The target is a Gcp-like domain-containing protein from the Microgenomates group.

Target sequence: MRLYIDTSDAEKVEVVLKKDSQEIDTKVAKNRYGSQVLLYLITDLLKMNTLEFRDLKEIEVNTGPGSFTGLRVGVSVANALGLALNILVNGKKQEVNLRYT

Starting minibinder: HPKKKFDADEFAKEAEEVEKKLEKTDDVKEIKKLIDDLFEKFEMTPDQKLLAIAVLEIIIINAYLEGKLTDKVYNAIDNVLKAIENKVEQ

The two are predicted to dock like this:
């Protein structure tokens, strides 16, 4: 399973669960509470699909352009998941960097 | 007592030890002190602090889902981390 995180929009957060190229499920929420809300959204998405964090094989994250504050949160959560789960983020084992607008 | 250079793996190890201490308290002041002391050990850039917050939050969510933390303690931790994140600036 792969997880796609998009926090580039100042007003919404999107997380997408993927299997290979196929989108399995999606959650969208208002972008208001930083990393905690994003992690809750991810946890709920996994739970609804009977999955755990350890079922994630790769993280994809939107690095920009977009909302500076939103992108920092999304990238930080993605890098934390990559670290905690020992999986690739945007195809890399290293931390991905923000691309500011 | 100089701060350590931030290392994500070392932070994660220390965050797990702090989580075990958080399982043993329901005192909001002690919760805040434990988390503040953890973050104070490391010299962090704003981006590193956001990463650290997310790492600790993952550990806390896992502990909560395993039933190791009460709702009160979980909410108190969440409030402390929210306050730390609100102070991050770039």
């Amino acid at each position: 399973m792969r997880l796609y995180i998009d926090t580039s929009d100042a007003e919404k957060v999107e997380v997408v669960l993927k299997k290979d190229s196929q989108e399995i499920d999606t959650k969208v929420a208002k972008n208001r509470y930083g990393s905690q809300v994003l992690l809750y959204l991810i946890t709920d998405l996994l739970k609804m699909n009977t999955l755990e964090f350890r079922d994630l094989k790769e993280i994809e994250v939107n690095t920009g352009p977009g909302s500076f504050t939103g992108l920092r949160v999304g990238v930080s959560v993605a890098n934390a998941l990559g670290l905690a789960l020992n999986i690739l983020v945007n195809g890399k084992k290293q931390e991905v960097n923000l691309r500011y607008t | 007592h100089p701060k350590k250079k931030f290392d994500a793996d070392e932070f994660a190890k220390e965050a797990e030890e702090v989580e075990k201490k958080l399982e043993k308290t329901d005192d909001v002041k002690e919760i805040k002190k434990l988390i503040d002391d953890l973050f104070e050990k490391f010299e962090m850039t704003p981006d590193q602090k956001l990463l650290a917050i997310a790492v600790l939050e993952i550990i806390i969510i896992n502990a909560y889902l395993e039933g190791k933390l009460t709702d009160k303690v979980y909410n108190a931790i969440d409030n402390v981390l929210k306050a730390i994140e609100n102070k991050v600036e770039q």

All the structures and binding effects described here come from computational prediction, not from measurement.

## Round 1: L65D

The bottom line on L65D is that predicted binding is about unchanged. Leu65, in the binder's third helix, only grazes the target's Thr43 and Lys47, and aspartate makes no lasting contact. Packing shifts elsewhere, with binder Ile61 trading target Leu39 for Phe53, for instance, but the gains and losses seem to cancel. The starting design remains the parent sequence, the best so far and the base for the next edit.

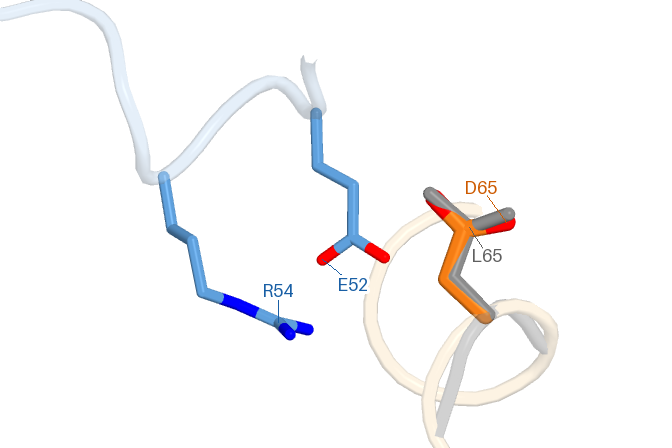
L65D near target Glu52 and Arg54, with the old binder laid onto the new pose (old side chain gray, new one orange, target residues blue). In every panel, a dashed line is a polar contact in that particular model; the text counts only contacts that most of the models share.

## Round 2: V55S

Relative to the parent sequence, V55S is predicted to bind worse. Val55, in the binder's third helix, rests against target Ala80. With serine there, the model cannot place the binder with confidence. A smaller, polar side chain is probably a poor cover for this nonpolar spot, and valine stays.

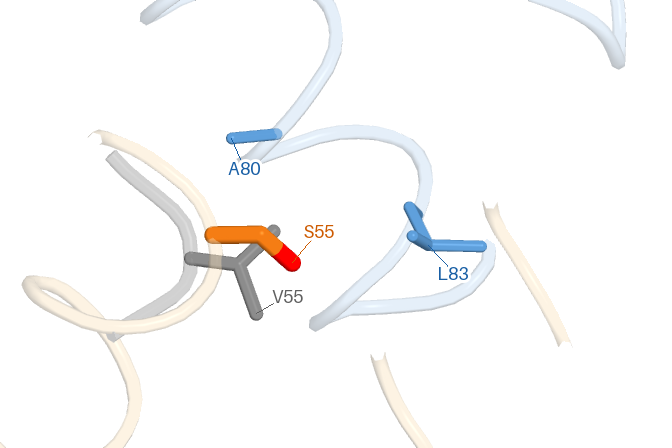
V55S with target Ala80 and Leu83.

## Round 3: A8I

Predicted affinity with A8I declines from that of the parent sequence. Ala8, in the binder's first helix, sits against target Leu83, and the isoleucine variant has no reliable docked position. Both side chains are hydrophobic, so the likelier problem is size: a branched group may not fit where a methyl does. The edit is dropped.

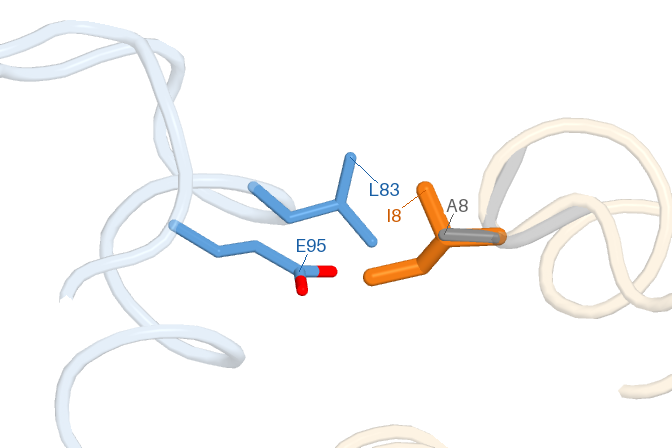
A8I laid onto the earlier design's pose, with target Leu83 and Glu95.

## Round 4: E89R

The E89R form of the binder is expected to grip the target less tightly. Glu89, in the loop at the binder's end, just brushes target Arg72, and after the edit the complex becomes uncertain. Swapping a negative charge for a positive one near that arginine could turn attraction into repulsion, even with little direct contact. Glutamate is kept.

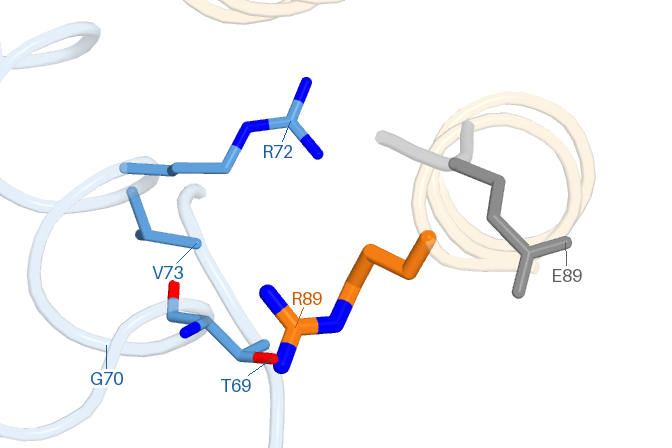
E89R laid onto the earlier design's pose, with target Thr69, Gly70, Arg72 and Val73.

## Round 5: A8F

What A8F does to predicted binding is reduce it. The parent's fit between binder Ala8 and target Leu83 again gives way to a complex the model is unsure of. An aromatic ring and a branched side chain have now both fallen short, suggesting that there is little spare room here. Alanine stays.

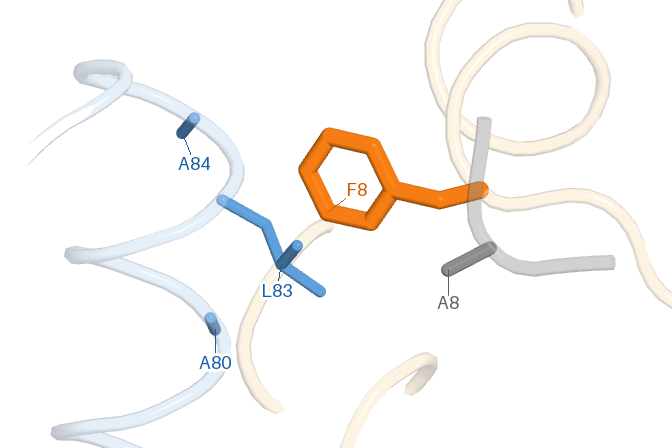
A8F with target Ala80, Leu83 and Ala84.

## Round 6: D78M

The bottom line on D78M is greatly improved predicted binding. In the binder's fourth helix, Asp78 lies against target Gln36 and hydrogen-bonds to it through the backbone. Methionine keeps both contacts, and the gains appear elsewhere: binder Glu57 forms hydrogen bonds to target Ser35 and Gln36, and binder Ile58 meets target Phe53.

A longer, uncharged side chain may seat Gln36 better and let the neighboring helix settle. D78M joins the parent sequence.

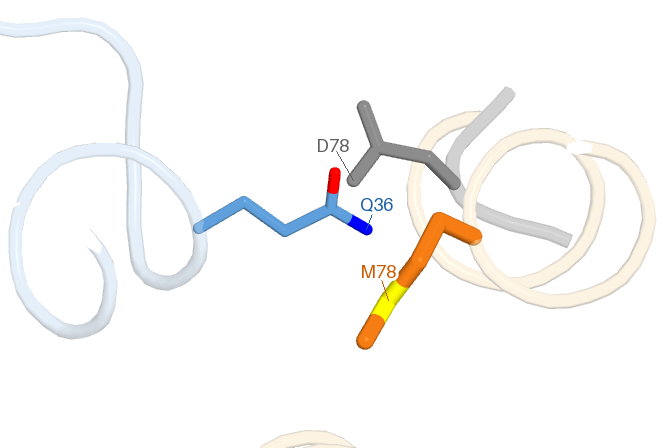
D78M with target Gln36.

## Round 7: L81I

Relative to the new parent sequence, L81I is predicted to bind worse. Either side chain at this fourth-helix position only skims target Gln36. Farther away, binder Gln90 gains a hydrogen bond to target Thr69, while binder Ile58 and Ile61 both come off target Phe53. Isoleucine branches close to the backbone and may shift the helices, though the local contacts do not explain the result. Leucine is retained.

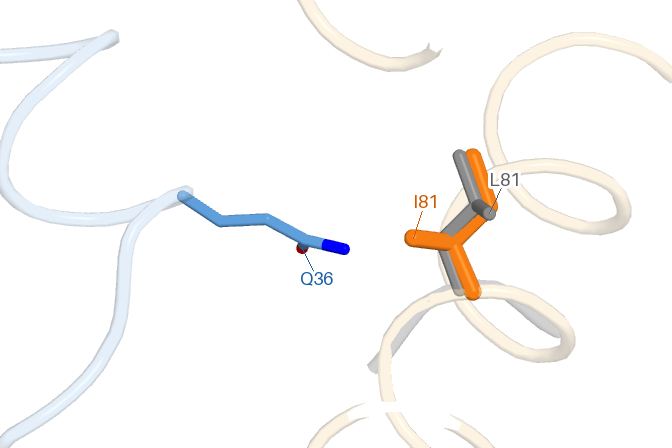
L81I with target Gln36.

## Round 8: E85R

Computed affinity with E85R falls far below that of the parent sequence. Glu85, in the binder's fourth helix, nestles against target Gly34 and Ser35 and hydrogen-bonds to both the backbone and side chain of that serine. Arginine yields no trustworthy pose. Ser35 lies at the start of a helix, where exposed backbone NH groups generally welcome a carboxylate, so a positive hydrogen-bond donor is probably a poor match. The edit is discarded.

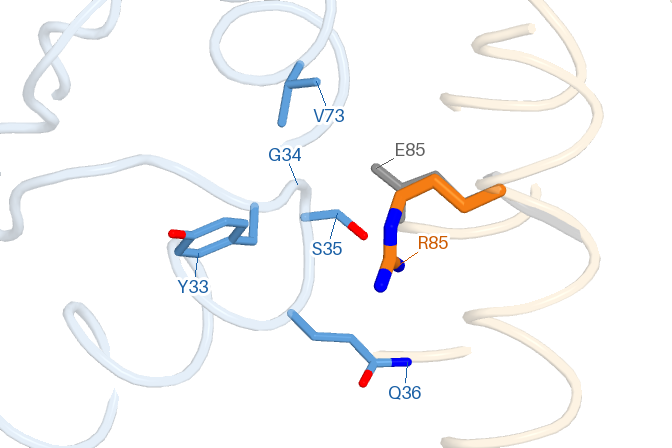
E85R laid onto the earlier design's pose, with target Tyr33, Gly34, Ser35, Gln36 and Val73.

## Round 9: M78S

The M78S form is predicted to hold the target far less tightly. Serine preserves the backbone hydrogen bond to target Gln36 but loses methionine's packing against it. Binder Ile58 and Ile61 also leave target Phe53, and binder Glu85 leaves target Gly34, although binder Glu57 gains contact with target Ser35. Aspartate, methionine and serine all make the backbone bond, so side-chain fit likely separates them. Methionine stays.

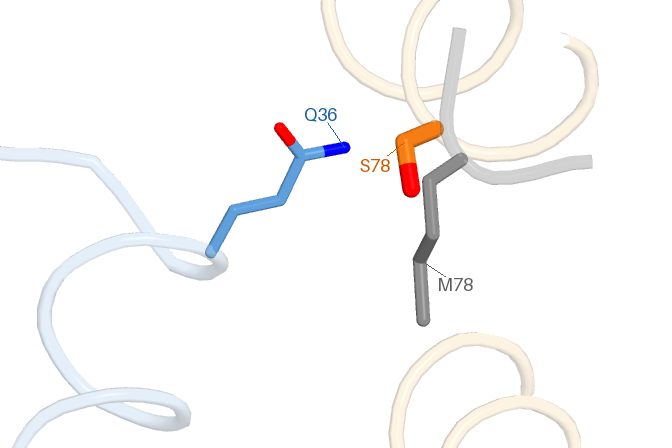
M78S with target Gln36.

## Round 10: A12K

What A12K does to modelled binding is improve it greatly. Ala12, in the binder's first helix, hardly reaches target Leu83. Lysine lies along both Leu83 and Ala84 of the target and hydrogen-bonds to their backbones.

These residues sit near the end of a target helix, where carbonyl oxygens are often free to accept hydrogen bonds. Lysine seems to suit the site twice over, with a hydrocarbon stem for packing and a charged tip for the carbonyls. A12K is carried forward alongside D78M.

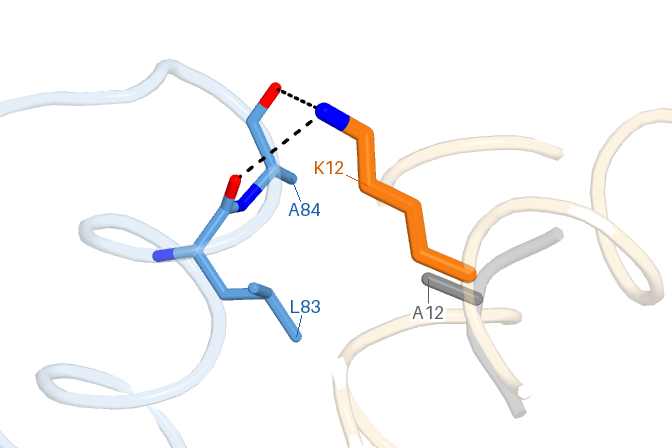
A12K with target Leu83 and Ala84.

## Round 11: E85N

For E85N, the bottom line is poorer predicted binding. Glutamate's hold on target Gly34 and Ser35 disappears, with asparagine finding no stable contact, and binder Lys82 slips off target Gln36. Asparagine can form hydrogen bonds, but it probably lacks the reach or the charge needed here. The parent sequence is unchanged.

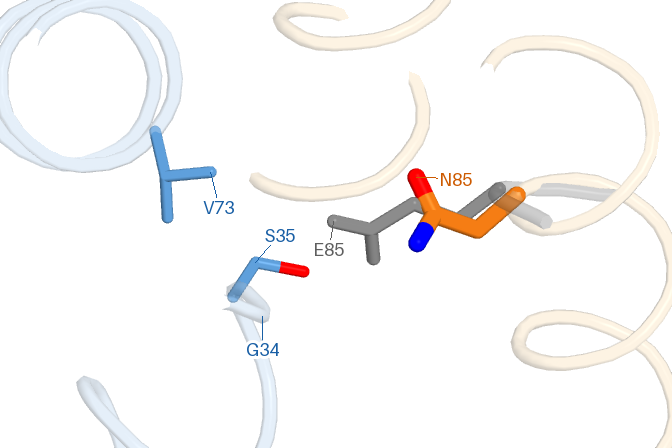
E85N with target Gly34, Ser35 and Val73.

## Round 12: E85Y

Compared with the parent sequence, E85Y is expected to bind worse. Tyrosine still reaches target Gly34, but gives up the packing and hydrogen bonds at target Ser35. Together with the arginine and asparagine results, this suggests that length alone cannot replace a well-placed carboxylate. The binder keeps Glu85.

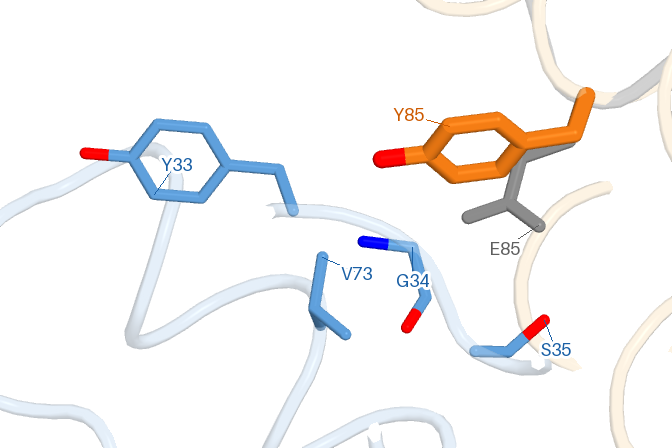
E85Y with target Tyr33, Gly34, Ser35 and Val73.

## Round 13: K12W

Predicted affinity with K12W drops steeply from that of the parent sequence. Tryptophan leans on target Ala84 but loses lysine's packing against target Leu83 and its hydrogen bonds to both backbones. Binder Lys82 also loses its contact with target Gln36. A large ring apparently cannot stand in for a flexible hydrogen-bond donor, and lysine stays.

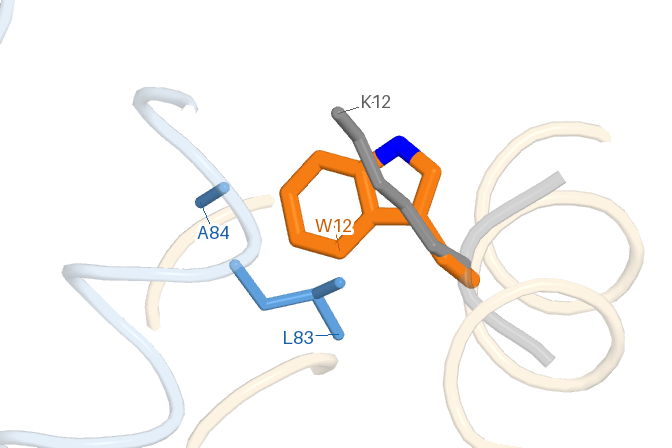
K12W with target Leu83 and Ala84.

## Round 14: N62M

The N62M form of the binder is predicted to grip the target more tightly. Asn62, in the binder's third helix, makes only glancing contact with target Phe53, whereas methionine settles against the target's Phe53, Arg54 and Leu85. Its flexible, nonpolar chain plausibly suits this largely hydrophobic patch well enough to outweigh the loss of packing between binder Glu85 and target Gly34. N62M enters the parent sequence.

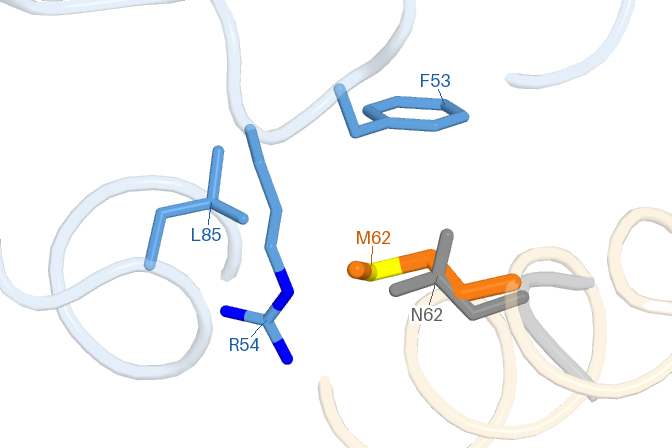
N62M with target Phe53, Arg54 and Leu85.

## Round 15: K82H

What K82H does to predicted binding is essentially nothing. Lys82, in the binder's fourth helix, rests on target Gln36, which histidine only brushes. That contact appears to contribute little, and the edit is not adopted.

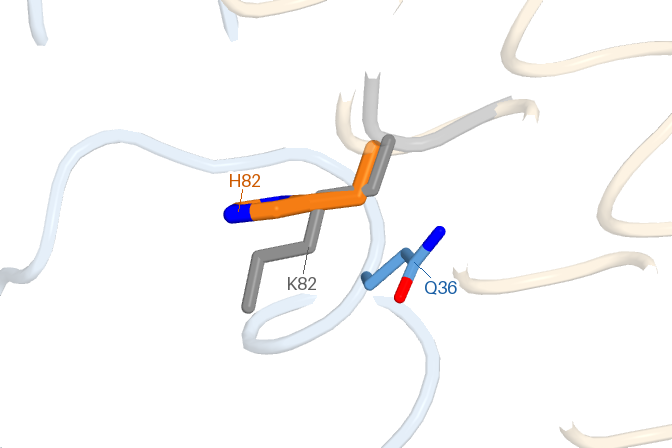
K82H with target Gln36.

## Round 16: L65F

The bottom line on L65F is about the same computed binding. Binder Leu65 skirts target Thr43 and Phe53, while phenylalanine makes fuller contact with Thr43. Binder Ile58 gains packing against target Phe53, but binder Tyr74 loses a hydrogen bond to target Tyr40. As with aspartate earlier, the position seems tolerant, and leucine stays.

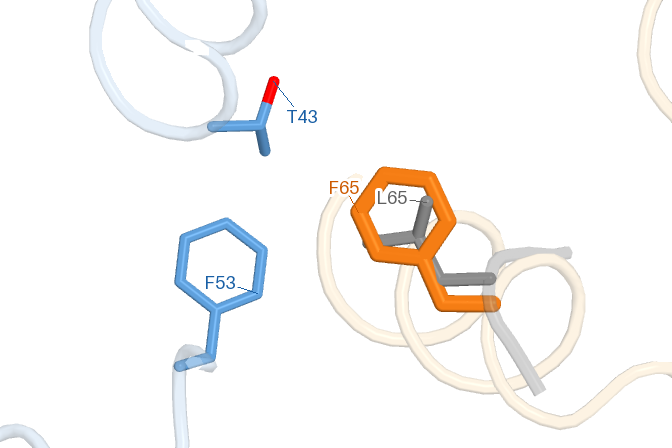
L65F with target Thr43 and Phe53.

## Round 17: K82Y

Relative to the parent sequence, K82Y is predicted to bind about equally well. Like histidine, tyrosine reduces lysine's packing against target Gln36 to a light touch, again suggesting that this contact is dispensable. The edit is left out.

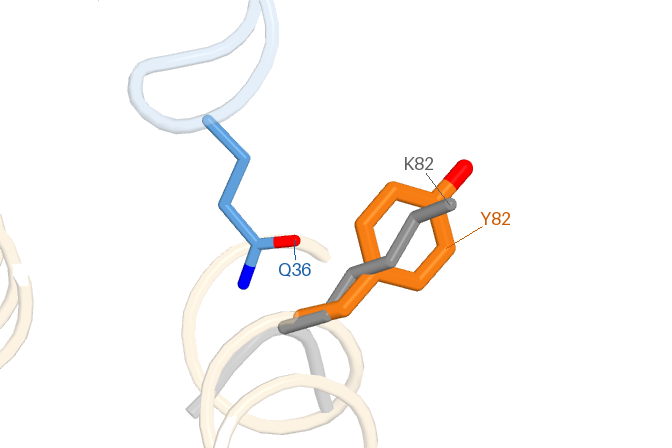
K82Y with target Gln36.

## What this target wants

The best design of the series is A12K+N62M+D78M, with a confidently modelled interface and far better predicted binding than the start.

Final sequence: HPKKKFDADEFKKEAEEVEKKLEKTDDVKEIKKLIDDLFEKFEMTPDQKLLAIAVLEIIIIMAYLEGKLTDKVYNAIMNVLKAIENKVEQ

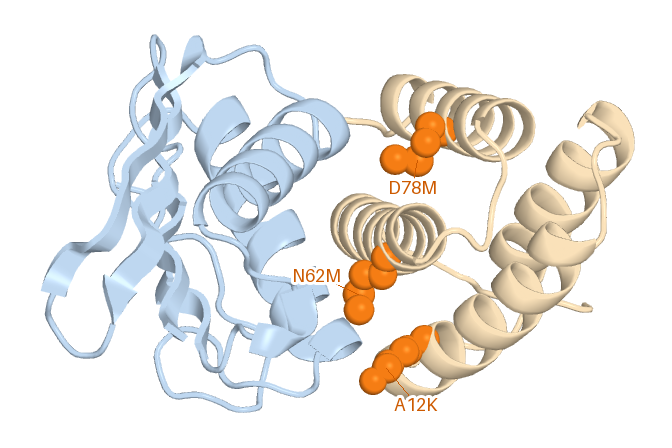
The whole final complex, with the target pale blue, the binder pale orange and the side chains of A12K+N62M+D78M as orange spheres.

The predictions favor a nonpolar face on the binder's third helix. Its Leu51, Ala54, Val55, Ile58 and Ile61 cover a target surface that includes Leu39, Val77, Ala80 and Leu81, and methionine at binder position 62 extends the coverage to target Phe53, Arg54 and Leu85. On the same helix, Asp47 forms a salt bridge with target Arg72, and Glu57 hydrogen-bonds to target Ser35 and Gln36. Of these binder positions, only 55 and 62 are tested by edits.

On the flanking helices, the predictions favor a small alanine at 8 against target Leu83, lysine at 12 for the backbone of target Leu83 and Ala84, methionine at 78 against target Gln36, and glutamate at 85 for target Ser35. Binder positions 65 and 82 tolerate the replacements tried.

The binder changes they argue against are added bulk at 8, tryptophan at 12, small polar side chains at 55 or 78, isoleucine at 81, loss of the carboxylate at 85, and a positive charge at 89 near target Arg72.